# Sequence changes in a 64-residue minibinder against a DUF7344 domain-containing protein

The most distinctive residue of this site is a histidine, the second of two adjacent histidines that are followed by a threonine and then a third histidine. Its flat ring can stack against nonpolar groups, and its polar edge can hydrogen bond. The surrounding surface offers nonpolar side chains and charges of both signs, so a binder has to satisfy several kinds of chemistry at once. The target is a DUF7344 domain-containing protein, DUF being the label for a domain of unknown function.

Target sequence: MTQPTQDGTRPYLGKEHLTESEYHGVLAAERRRITLRILAELTETVELNDLATIVSKREDKGVDPEHIALTLHHTHLPKMSDIGVINYDPDTTRVELHP

The binder is a minibinder of 64 residues, built mainly from helices joined by loops.

Starting binder sequence: MTTREVLETLSTGELLDIVERHEYYVRNGKKPPSPDAREVAAMALEVYDAQMAAKRKAAGISNQ

Structure prediction before any mutation:
């Protein structure tokens, strides 16, 4: 268990210094931020592949939706669901924003 | 496209992210998000290893 350290720092992702592991996490966080923004714009559940298509267009980097869907399914959506910001049903691949 | 074909389009970092996320589930005794997660992580690692081998070969480091 990560215990709260002594004061002095805010132990969240606001640090300027990044290791390679933290740098990778920041890159993943960008796609998560885009995904959250899209989900906030939608008022209904959305299927993973439809979401990936929208993310692909929003990122506008020529990345295929299938590439994005695979990363959403196996890393991003589970991470976001674990912290309670979304509901993700991996069996039906339906996604919605938590209130 | 097949799952392997999609994985082959990912960067080295994205492949590692998939592998590390699965290891997190195993290490912490958590259920993976899908029944295919173990298979996908195994394929991601294979693709990662192939990418690294290709990079070493291009750099002249490979032990062929």
């Amino acid at each position: 268990m990560t215990q709260p350290t002594q004061d002095g720092t805010r132990p969240y992702l606001g640090k300027e210094h990044l290791t390679e592991s933290e740098y990778h996490g920041v890159l993943a966080a960008e796609r998560r931020r885009i995904t959250l923004r899209i989900l906030a714009e939608l008022t209904e559940t959305v299927e993973l592949n439809d979401l990936a298509t929208i993310v692909s267009k929003r990122e506008d980097k020529g990345v295929d939706p299938e590439h994005i869907a695979l990363t959403l399914h196996h890393t991003h959506l589970p991470k976001m669901s674990d912290i309670g910001v979304i509901n993700y049903d991996p069996d039906t691949t339906r996604v919605e924003l938590h209130p | 496209m097949t799952t392997r074909e999609v994985l082959e389009t990912l960067s080295t970092g994205e492949l590692l992210d998939i592998v590390e996320r699965h290891e997190y589930y195993v290490r912490n005794g958590k259920k993976p998000p899908s029944p295919d997660a173990r298979e996908v992580a195994a394929m991601a690692l294979e693709v990662y290893d192939a990418q690294m081998a290709a990079k070493r070969k291009a750099a002249g480091i490979s032990n062929q």

Every structure and every effect described here is computed from a modelled interface, and none has been confirmed by experiment. Each variant is compared with the parent sequence, meaning the best design so far. A variant that is predicted to do better becomes the new parent sequence; otherwise the parent sequence stays as it is.

Variant 1. The change is Pro33Val, in the loop that follows the binder's second helix. In the starting design, Pro33 has no dependable contacts to describe, because the model does not place that binder on the target with confidence. Under Pro33Val, predicted affinity for the target goes up by a large margin, and the variant becomes the parent sequence. Val33 now packs against the target's His73 and Pro78, and its backbone hydrogen bonds to His73. A plausible reason is that valine lacks proline's rigid ring, which leaves the loop freer to settle while still offering a nonpolar side chain.

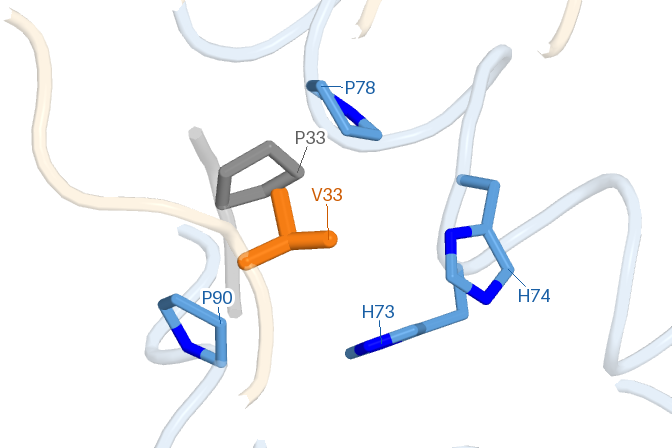
Close-up of Pro33Val with the target's His73, His74, Pro78 and Pro90; the old side chain is gray, the new one orange and the target's residues blue. Throughout, dashed lines are the polar contacts of just the one model drawn; the discussion ignores those that don't recur across predictions.

Variant 2. The change is Val40Leu, in the binder's third helix. In the parent sequence, Val40 packs against the target's His74. Val40Leu, when placed in the parent sequence, unfavorably shifts predicted binding to the target, and the parent sequence is kept. Leu40 still packs against His74, and the binder's Lys55 even gains a salt bridge with the target's Glu20. The listed contacts therefore do not account for the decline, although leucine's extra bulk may fit less comfortably here.

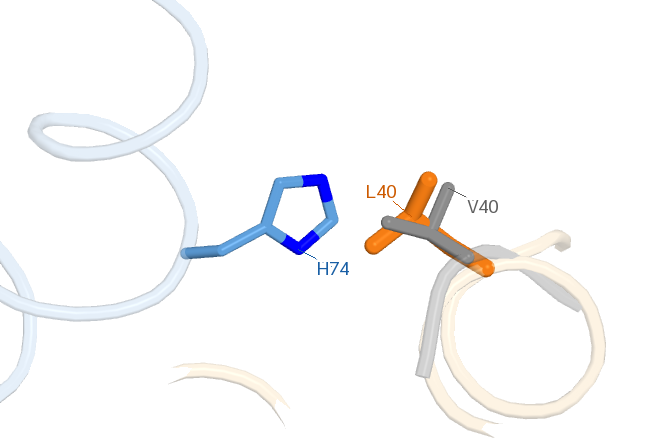
Close-up of Val40Leu with the target's His74.

Variant 3. The change is Glu14Gln, near the start of the binder's second helix. Glu14 forms a salt bridge with the target's Arg31 and packs against His24. Engineered into the parent sequence, the Glu14Gln mutation greatly loosens predicted binding to the target, and the change is not carried forward. The model no longer finds a reliable placement for the binder, so Gln14 has no contacts to report. Glutamine is close to glutamate in size but carries no charge, so the loss of the ionic partner for Arg31 is the likely reason.

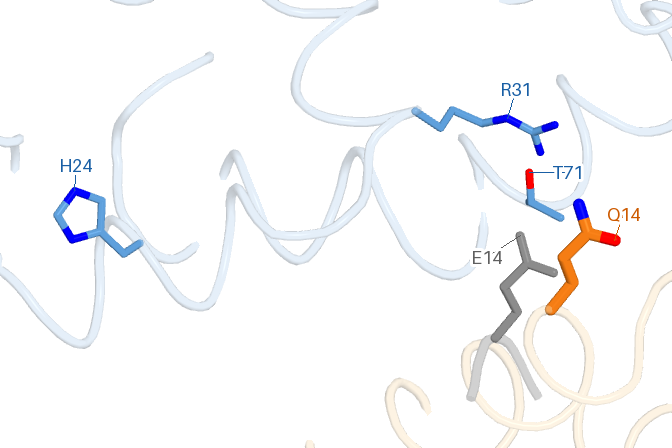
Close-up of Glu14Gln with the target's His24, Arg31 and Thr71.

Variant 4. The change is Arg21Glu, in the middle of the second helix, which reverses the charge. Arg21 packs against the target's Thr75, Pro78 and Lys79 and forms a salt bridge with Asp82, but it also sits close to the like charge of Lys79. On the matter of Arg21Glu, predicted binding is essentially unaffected, and the parent sequence stays in place. Glu21 keeps the same three packing contacts and pairs with Lys79 instead of Asp82. Nearby, the binder's Tyr24 gains a hydrogen bond to Asp82, while Tyr25 loses its own hydrogen bond and packing there. One salt bridge appears to substitute for the other.

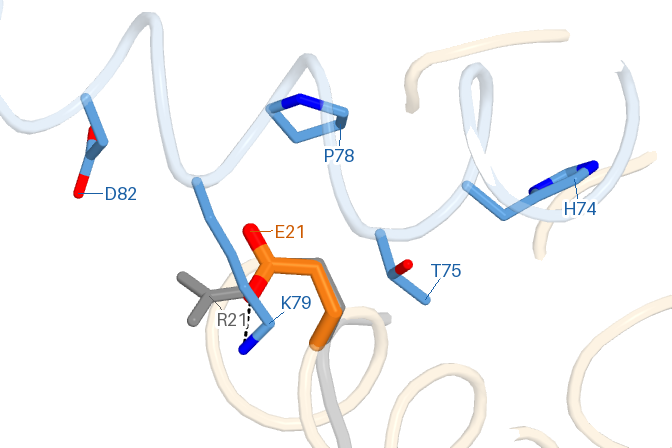
Close-up of Arg21Glu with the target's His74, Thr75, Pro78, Lys79 and Asp82.

Variant 5. Two changes come together: Thr3Ser in the first helix and Ile18Tyr in the second. Thr3 only grazes the target's Leu70, whereas Ile18 packs against His74 and Thr75. Introduce Thr3Ser with Ile18Tyr and what you get is a large decline in predicted binding, so neither change is kept. The pose loses its confidence and no new contacts can be read from it. Tyrosine is much bulkier than isoleucine and may not fit in its place, but this pair alone cannot divide the blame.

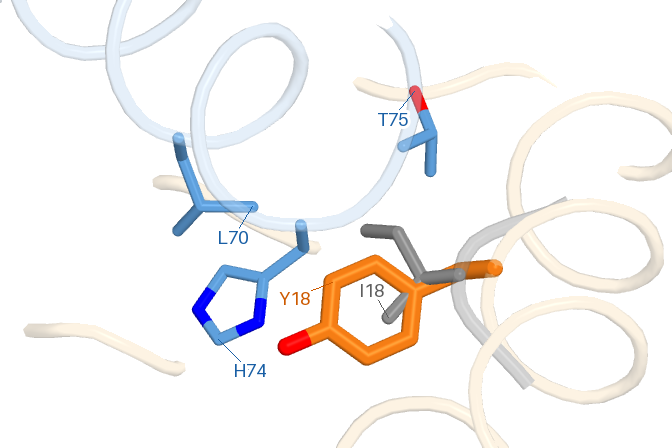
Close-up of Ile18Tyr, the variant laid onto the earlier design's pose, with the target's Leu70, His74 and Thr75.

Variant 6. Arg21Glu returns, this time with Lys30Asn in the loop after the second helix. In the parent sequence, Arg21 packs against Thr75, Pro78 and Lys79, and both Arg21 and Lys30 form salt bridges with the target's Asp82. Under Arg21Glu plus Lys30Asn, predicted affinity for the target goes down sharply, and the parent sequence is unchanged. No trustworthy contacts remain at either position. Arg21Glu alone was close to neutral in this same parent sequence, so the fall appears only once Lys30Asn is added. The pair removes both positive partners of Asp82, which may be more than the interface tolerates.

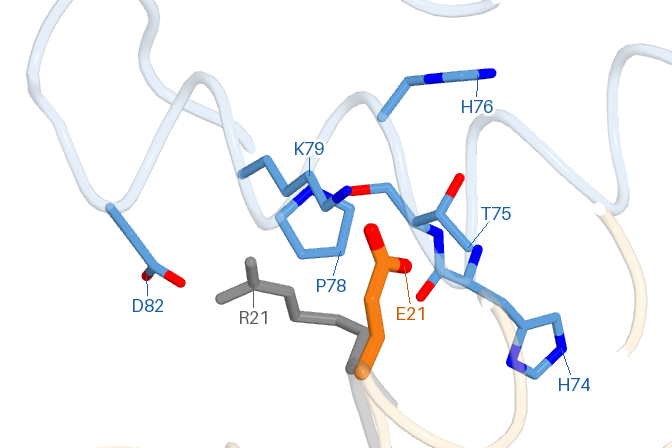
Close-up of Arg21Glu, the variant laid onto the earlier design's pose, with the target's His74, Thr75, His76, Pro78, Lys79 and Asp82.

Variant 7. The change is Arg21Phe, which puts an aromatic ring where Arg21 packs against the target's Thr75, Pro78 and Lys79 and pairs with Asp82. Arg21Phe, when placed in the parent sequence, strongly and unfavorably shifts predicted binding to the target, and it is set aside. Phe21 still packs against Thr75, Pro78 and Lys79, but the salt bridge with Asp82 is gone. Contacts also disappear elsewhere on the binder: Tyr25 with Pro78, Lys31 with Asp91, and the packing of Val33 on His73. Phenylalanine has no charge to offer either Lys79 or Asp82, which probably explains part of the loss.

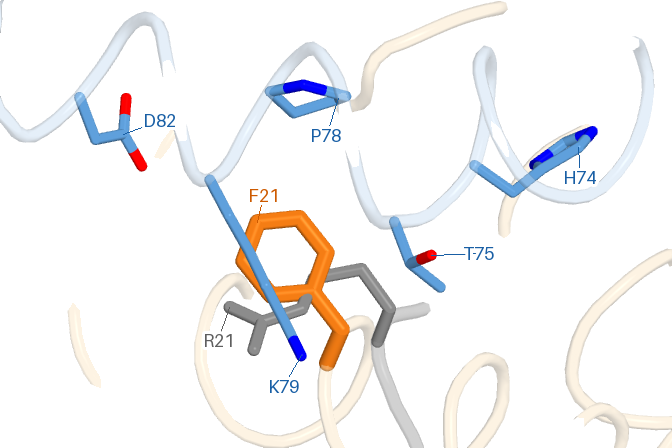
Close-up of Arg21Phe with the target's His74, Thr75, Pro78, Lys79 and Asp82.

Variant 8. The change is Val40Glu, which brings a negative charge to the third-helix position that packs against the target's His74. Engineered into the parent sequence, the Val40Glu mutation greatly loosens predicted binding to the target, and valine stays. Glu40 keeps the packing on His74 and adds a hydrogen bond to it, so the contact list alone would not suggest a loss. Glutamate is both larger and charged, and it may be poorly suited to a spot that a small nonpolar side chain fills.

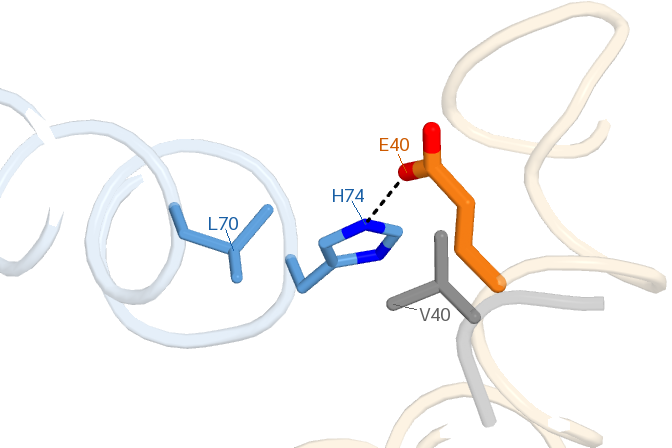
Close-up of Val40Glu with the target's Leu70 and His74.

Variant 9. The change is Ile18Val, in the second helix, where Ile18 packs against the target's His74 and Thr75. On the matter of Ile18Val, predicted binding suffers badly, and the parent sequence remains. The binder can no longer be placed with any certainty, which leaves no contacts for Val18. Valine is nonpolar too, but one carbon smaller, so the likely reason is that it fills less of the space beside His74 and Thr75.

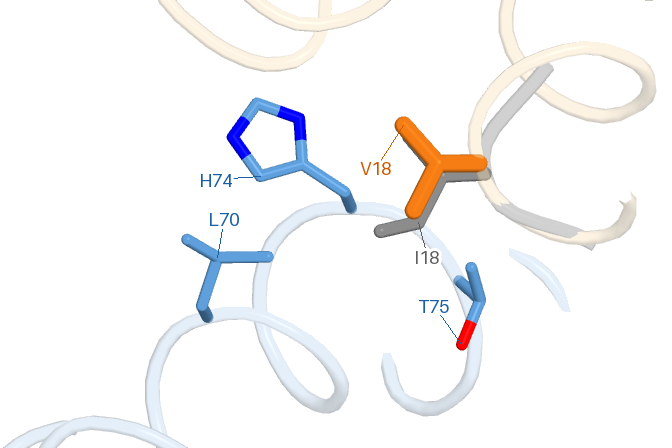
Close-up of Ile18Val, the variant laid onto the earlier design's pose, with the target's Leu70, His74 and Thr75.

Variant 10. The change is Met1Tyr, at the very start of the binder, in the loop before the first helix. Met1 packs against the target's His67. Introduce Met1Tyr and what you get is a plain improvement in predicted binding, and the variant becomes the new parent sequence. Tyr1 keeps the contact with His67 and also packs against Glu66. The larger aromatic side chain probably covers more of the target's surface than methionine does.

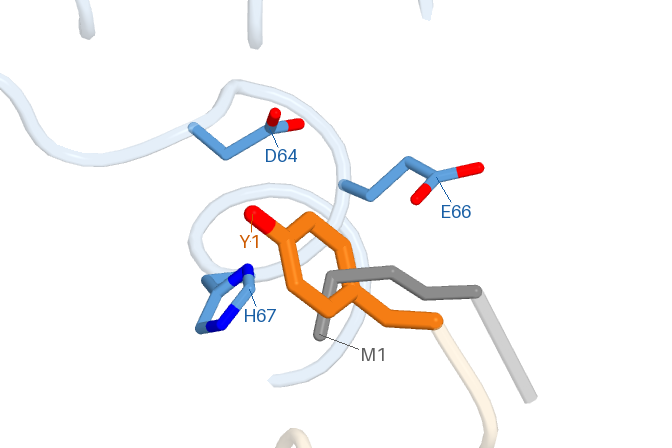
Close-up of Met1Tyr with the target's Asp64, Glu66 and His67.

Variant 11. The change is Leu10Met, in the loop between the first two helices, where Leu10 packs against the target's Thr71. Under Leu10Met, predicted affinity for the target goes down, and leucine is retained. Met10 nevertheless touches more of the target, packing against His67 and Leu70 as well as Thr71. The contacts do not explain the decline, which shows that a longer contact list need not mean a better predicted interface.

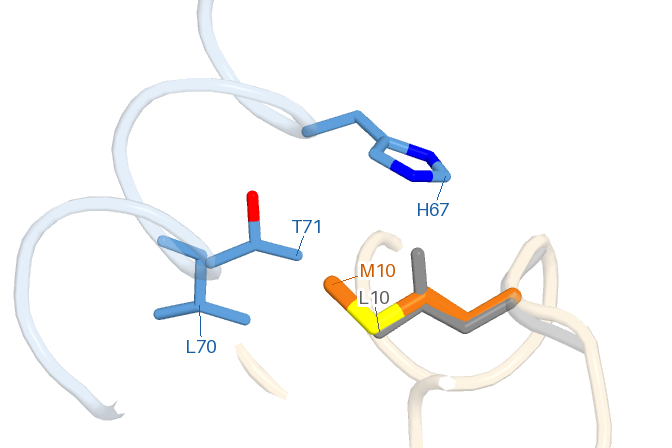
Close-up of Leu10Met, the old binder laid onto the new pose, with the target's His67, Leu70 and Thr71.

Variant 12. Two loop changes come together: Leu10Arg and Val33Pro, the second restoring the starting residue. Leu10 packs against the target's Thr71, while Val33 packs against His73 and Pro78 and hydrogen bonds to His73 through its backbone. Leu10Arg with Val33Pro, when placed in the parent sequence, strongly and unfavorably shifts predicted binding to the target, and both are dropped. The model gives no dependable pose. Since Pro33Val alone brought a large predicted gain earlier, its reversal plausibly contributes here, but the effect of Arg10 cannot be separated.

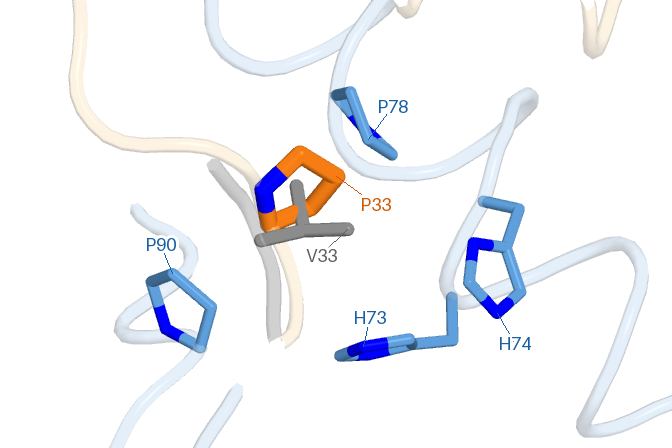
Close-up of Val33Pro, the variant laid onto the earlier design's pose, with the target's His73, His74, Pro78 and Pro90.

Variant 13. The change is Leu7Val, in the first helix, where Leu7 packs against the target's Leu70. Engineered into the parent sequence, the Leu7Val mutation roughly preserves predicted binding to the target, and the parent sequence is not replaced. Val7 makes the same contact with Leu70. Both side chains are nonpolar, and the smaller one seems to be enough at this position.

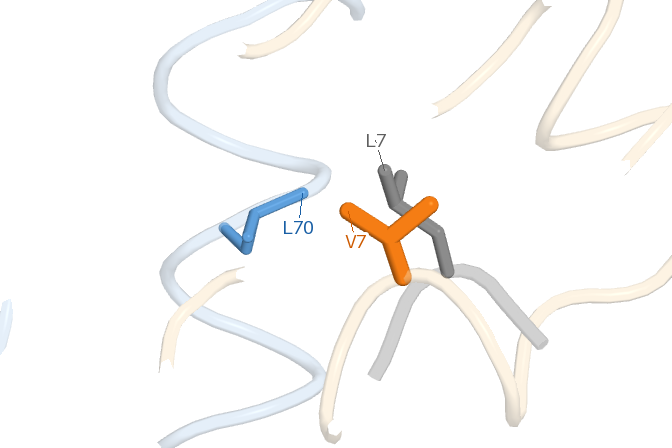
Close-up of Leu7Val with the target's Leu70.

Variant 14. The changes are Asp17Ser in the second helix and Lys31Leu in the loop after it. Asp17 forms a salt bridge with the target's Lys79, and Lys31 forms one with Asp91. On the matter of Asp17Ser with Lys31Leu, predicted binding suffers heavily, and the parent sequence keeps both charges. The binder's placement becomes unreliable, so neither new residue has contacts to describe. Neither serine nor leucine carries a charge, so losing two salt bridges at once is a reasonable explanation, though the share of each is unknown.

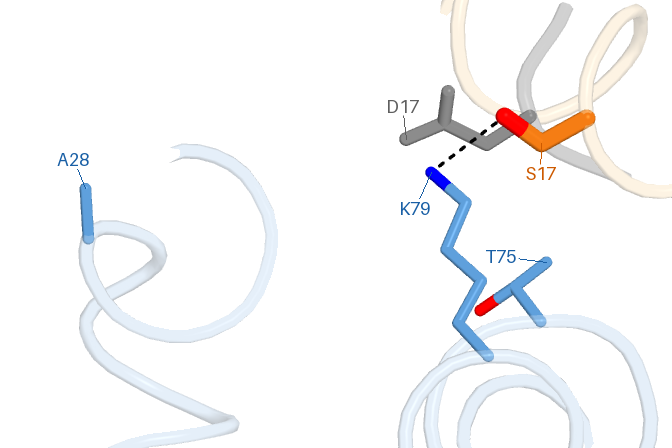
Close-up of Asp17Ser with the target's Ala28, Thr75 and Lys79.

Variant 15. The changes are Tyr25Ile, near the end of the second helix, and Val33Asn in the following loop. Tyr25 packs against the target's Pro78 and Asp82 and hydrogen bonds to Asp82; Val33 packs against His73 and Pro78, with a backbone hydrogen bond to His73. Introduce Tyr25Ile with Val33Asn and what you get is a large decline in predicted binding, so the pair is rejected. No confident contacts survive. Asparagine is polar where valine was nonpolar, which may hurt the packing, but the two changes cannot be told apart.

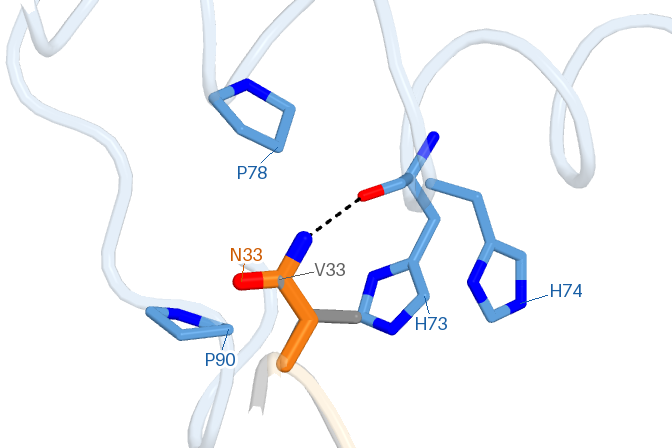
Close-up of Val33Asn with the target's His73, His74, Pro78 and Pro90.

Variant 16. Leu10Met returns, now with Tyr25Asp. In the parent sequence, Leu10 packs against the target's Thr71, and Tyr25 packs against Pro78 and Asp82 and hydrogen bonds to Asp82. Under Leu10Met plus Tyr25Asp, predicted affinity for the target goes up plainly, and both changes enter the parent sequence. Met10 again packs against His67, Leu70 and Thr71, while Asp25 makes no lasting contact with the target. Elsewhere on the binder, Glu14 gains a hydrogen bond to His67 and Val33 gains packing on His74, while Tyr1 and Thr9 lose their packing on His67. Leu10Met alone was predicted to be worse in this same parent sequence, so the gain depends on Tyr25Asp, either by itself or in combination. The contacts do not say why.

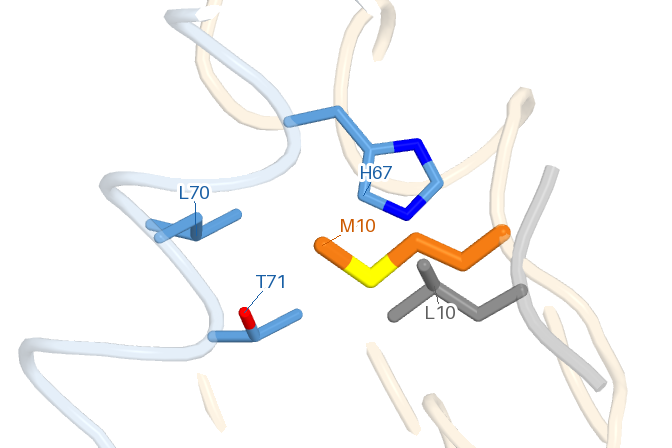
Close-up of Leu10Met with the target's His67, Leu70 and Thr71.

Variant 17. The change is Arg21Met, in the second helix. Arg21 packs against the target's Thr75, Pro78 and Lys79 and holds its salt bridge with Asp82. Arg21Met, when placed in the parent sequence, strongly and unfavorably shifts predicted binding to the target, and arginine stays. The model cannot settle the binder on the site, so Met21 has no contacts to report. Methionine is long and flexible but uncharged, which again points to a need for charge at this position.

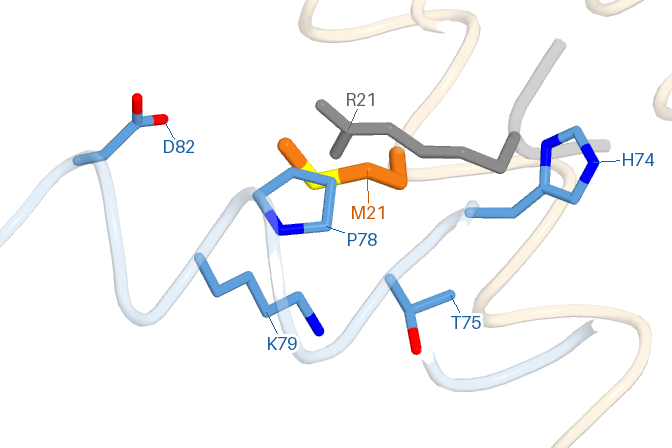
Close-up of Arg21Met with the target's His74, Thr75, Pro78, Lys79 and Asp82.

Variant 18. The change is Glu14Lys, which reverses the charge at the second-helix position that pairs with the target's Arg31. Glu14 also packs against His67 and hydrogen bonds to it. Engineered into the parent sequence, the Glu14Lys mutation greatly loosens predicted binding to the target, and glutamate is kept. Confidence in the pose is lost, along with any readable contacts. Lysine would bring a positive charge toward Arg31, so repulsion in place of attraction is the likely reason.

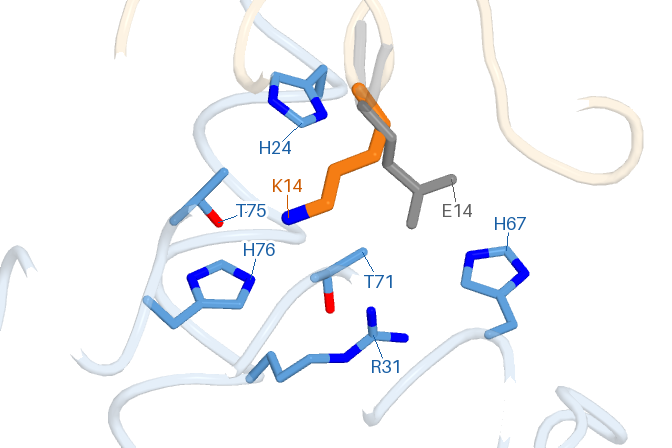
Close-up of Glu14Lys, the variant laid onto the earlier design's pose, with the target's His24, Arg31, His67, Thr71, Thr75 and His76.

Variant 19. The change is Gly13Ala, at the start of the second helix, where Gly13 has no steady contact with the target. On the matter of Gly13Ala, predicted binding is essentially unaffected, and the parent sequence stands. Ala13 makes no steady contact either. A small side chain added away from the contacts would be expected to matter little.

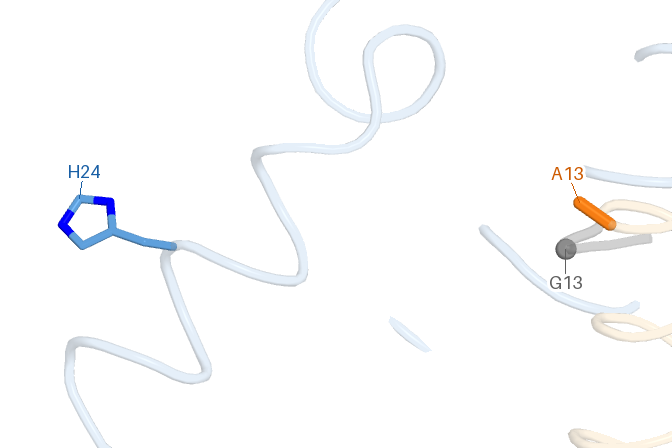
Close-up of Gly13Ala with the target's His24.

The best design overall is the parent sequence set by variant 16. It differs from the starting binder by Met1Tyr, Leu10Met, Tyr25Asp and Pro33Val, and its predicted binding is far better than that of the start, with a pose the model now places confidently.

Final binder sequence: YTTREVLETMSTGELLDIVERHEYDVRNGKKPVSPDAREVAAMALEVYDAQMAAKRKAAGISNQ

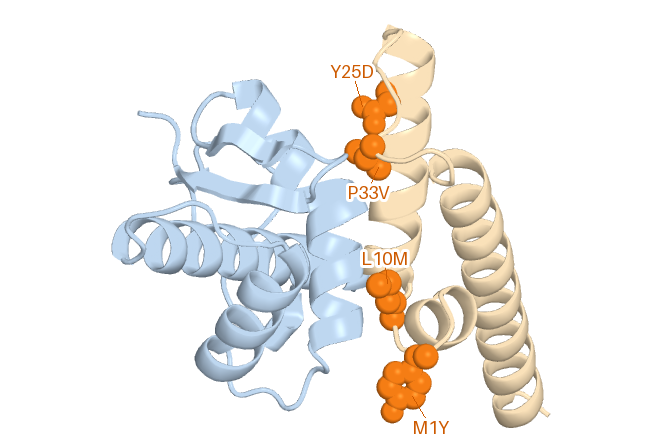
The whole final complex, with the target in pale blue, the binder in pale orange and the side chains that differ from the start as orange spheres.

Taken together, the predictions favor a binder that sets small, well-fitted nonpolar side chains against the target's histidines and surrounds them with matched charges. At position 18, isoleucine packs on His74 and Thr75, and even valine is predicted to be much worse; tyrosine also fails, though only alongside Thr3Ser. At position 40, valine suits His74 better than leucine or glutamate. At position 33, valine packs on His73, His74 and Pro78 and is strongly favored over proline, while asparagine was tried only with a second change. Position 7 is more forgiving, since leucine and valine serve about equally against Leu70.

Charge matters most clearly at position 14, where glutamate pairs with Arg31 and both glutamine and lysine are predicted to be far worse. Position 21 needs a charge of either sign: arginine reaches Asp82 and glutamate reaches Lys79, while phenylalanine and methionine reach neither as an ionic partner. Glutamate there was near neutral only with Lys30 intact. Asp17, Lys30 and Lys31 form salt bridges with Lys79, Asp82 and Asp91, and are best kept, although none was changed alone.

At the edge, tyrosine at position 1 is favored for its packing on Glu66. Methionine at position 10 is favored only together with aspartate at position 25, so the two are best treated as a unit. The predictions advise against uncharged side chains at positions 14 and 21, a positive charge facing Arg31, and extra bulk or charge at position 40. They also caution against judging a change by its number of contacts, since Leu10Met and Val40Glu each gained contacts and were still predicted to bind less well.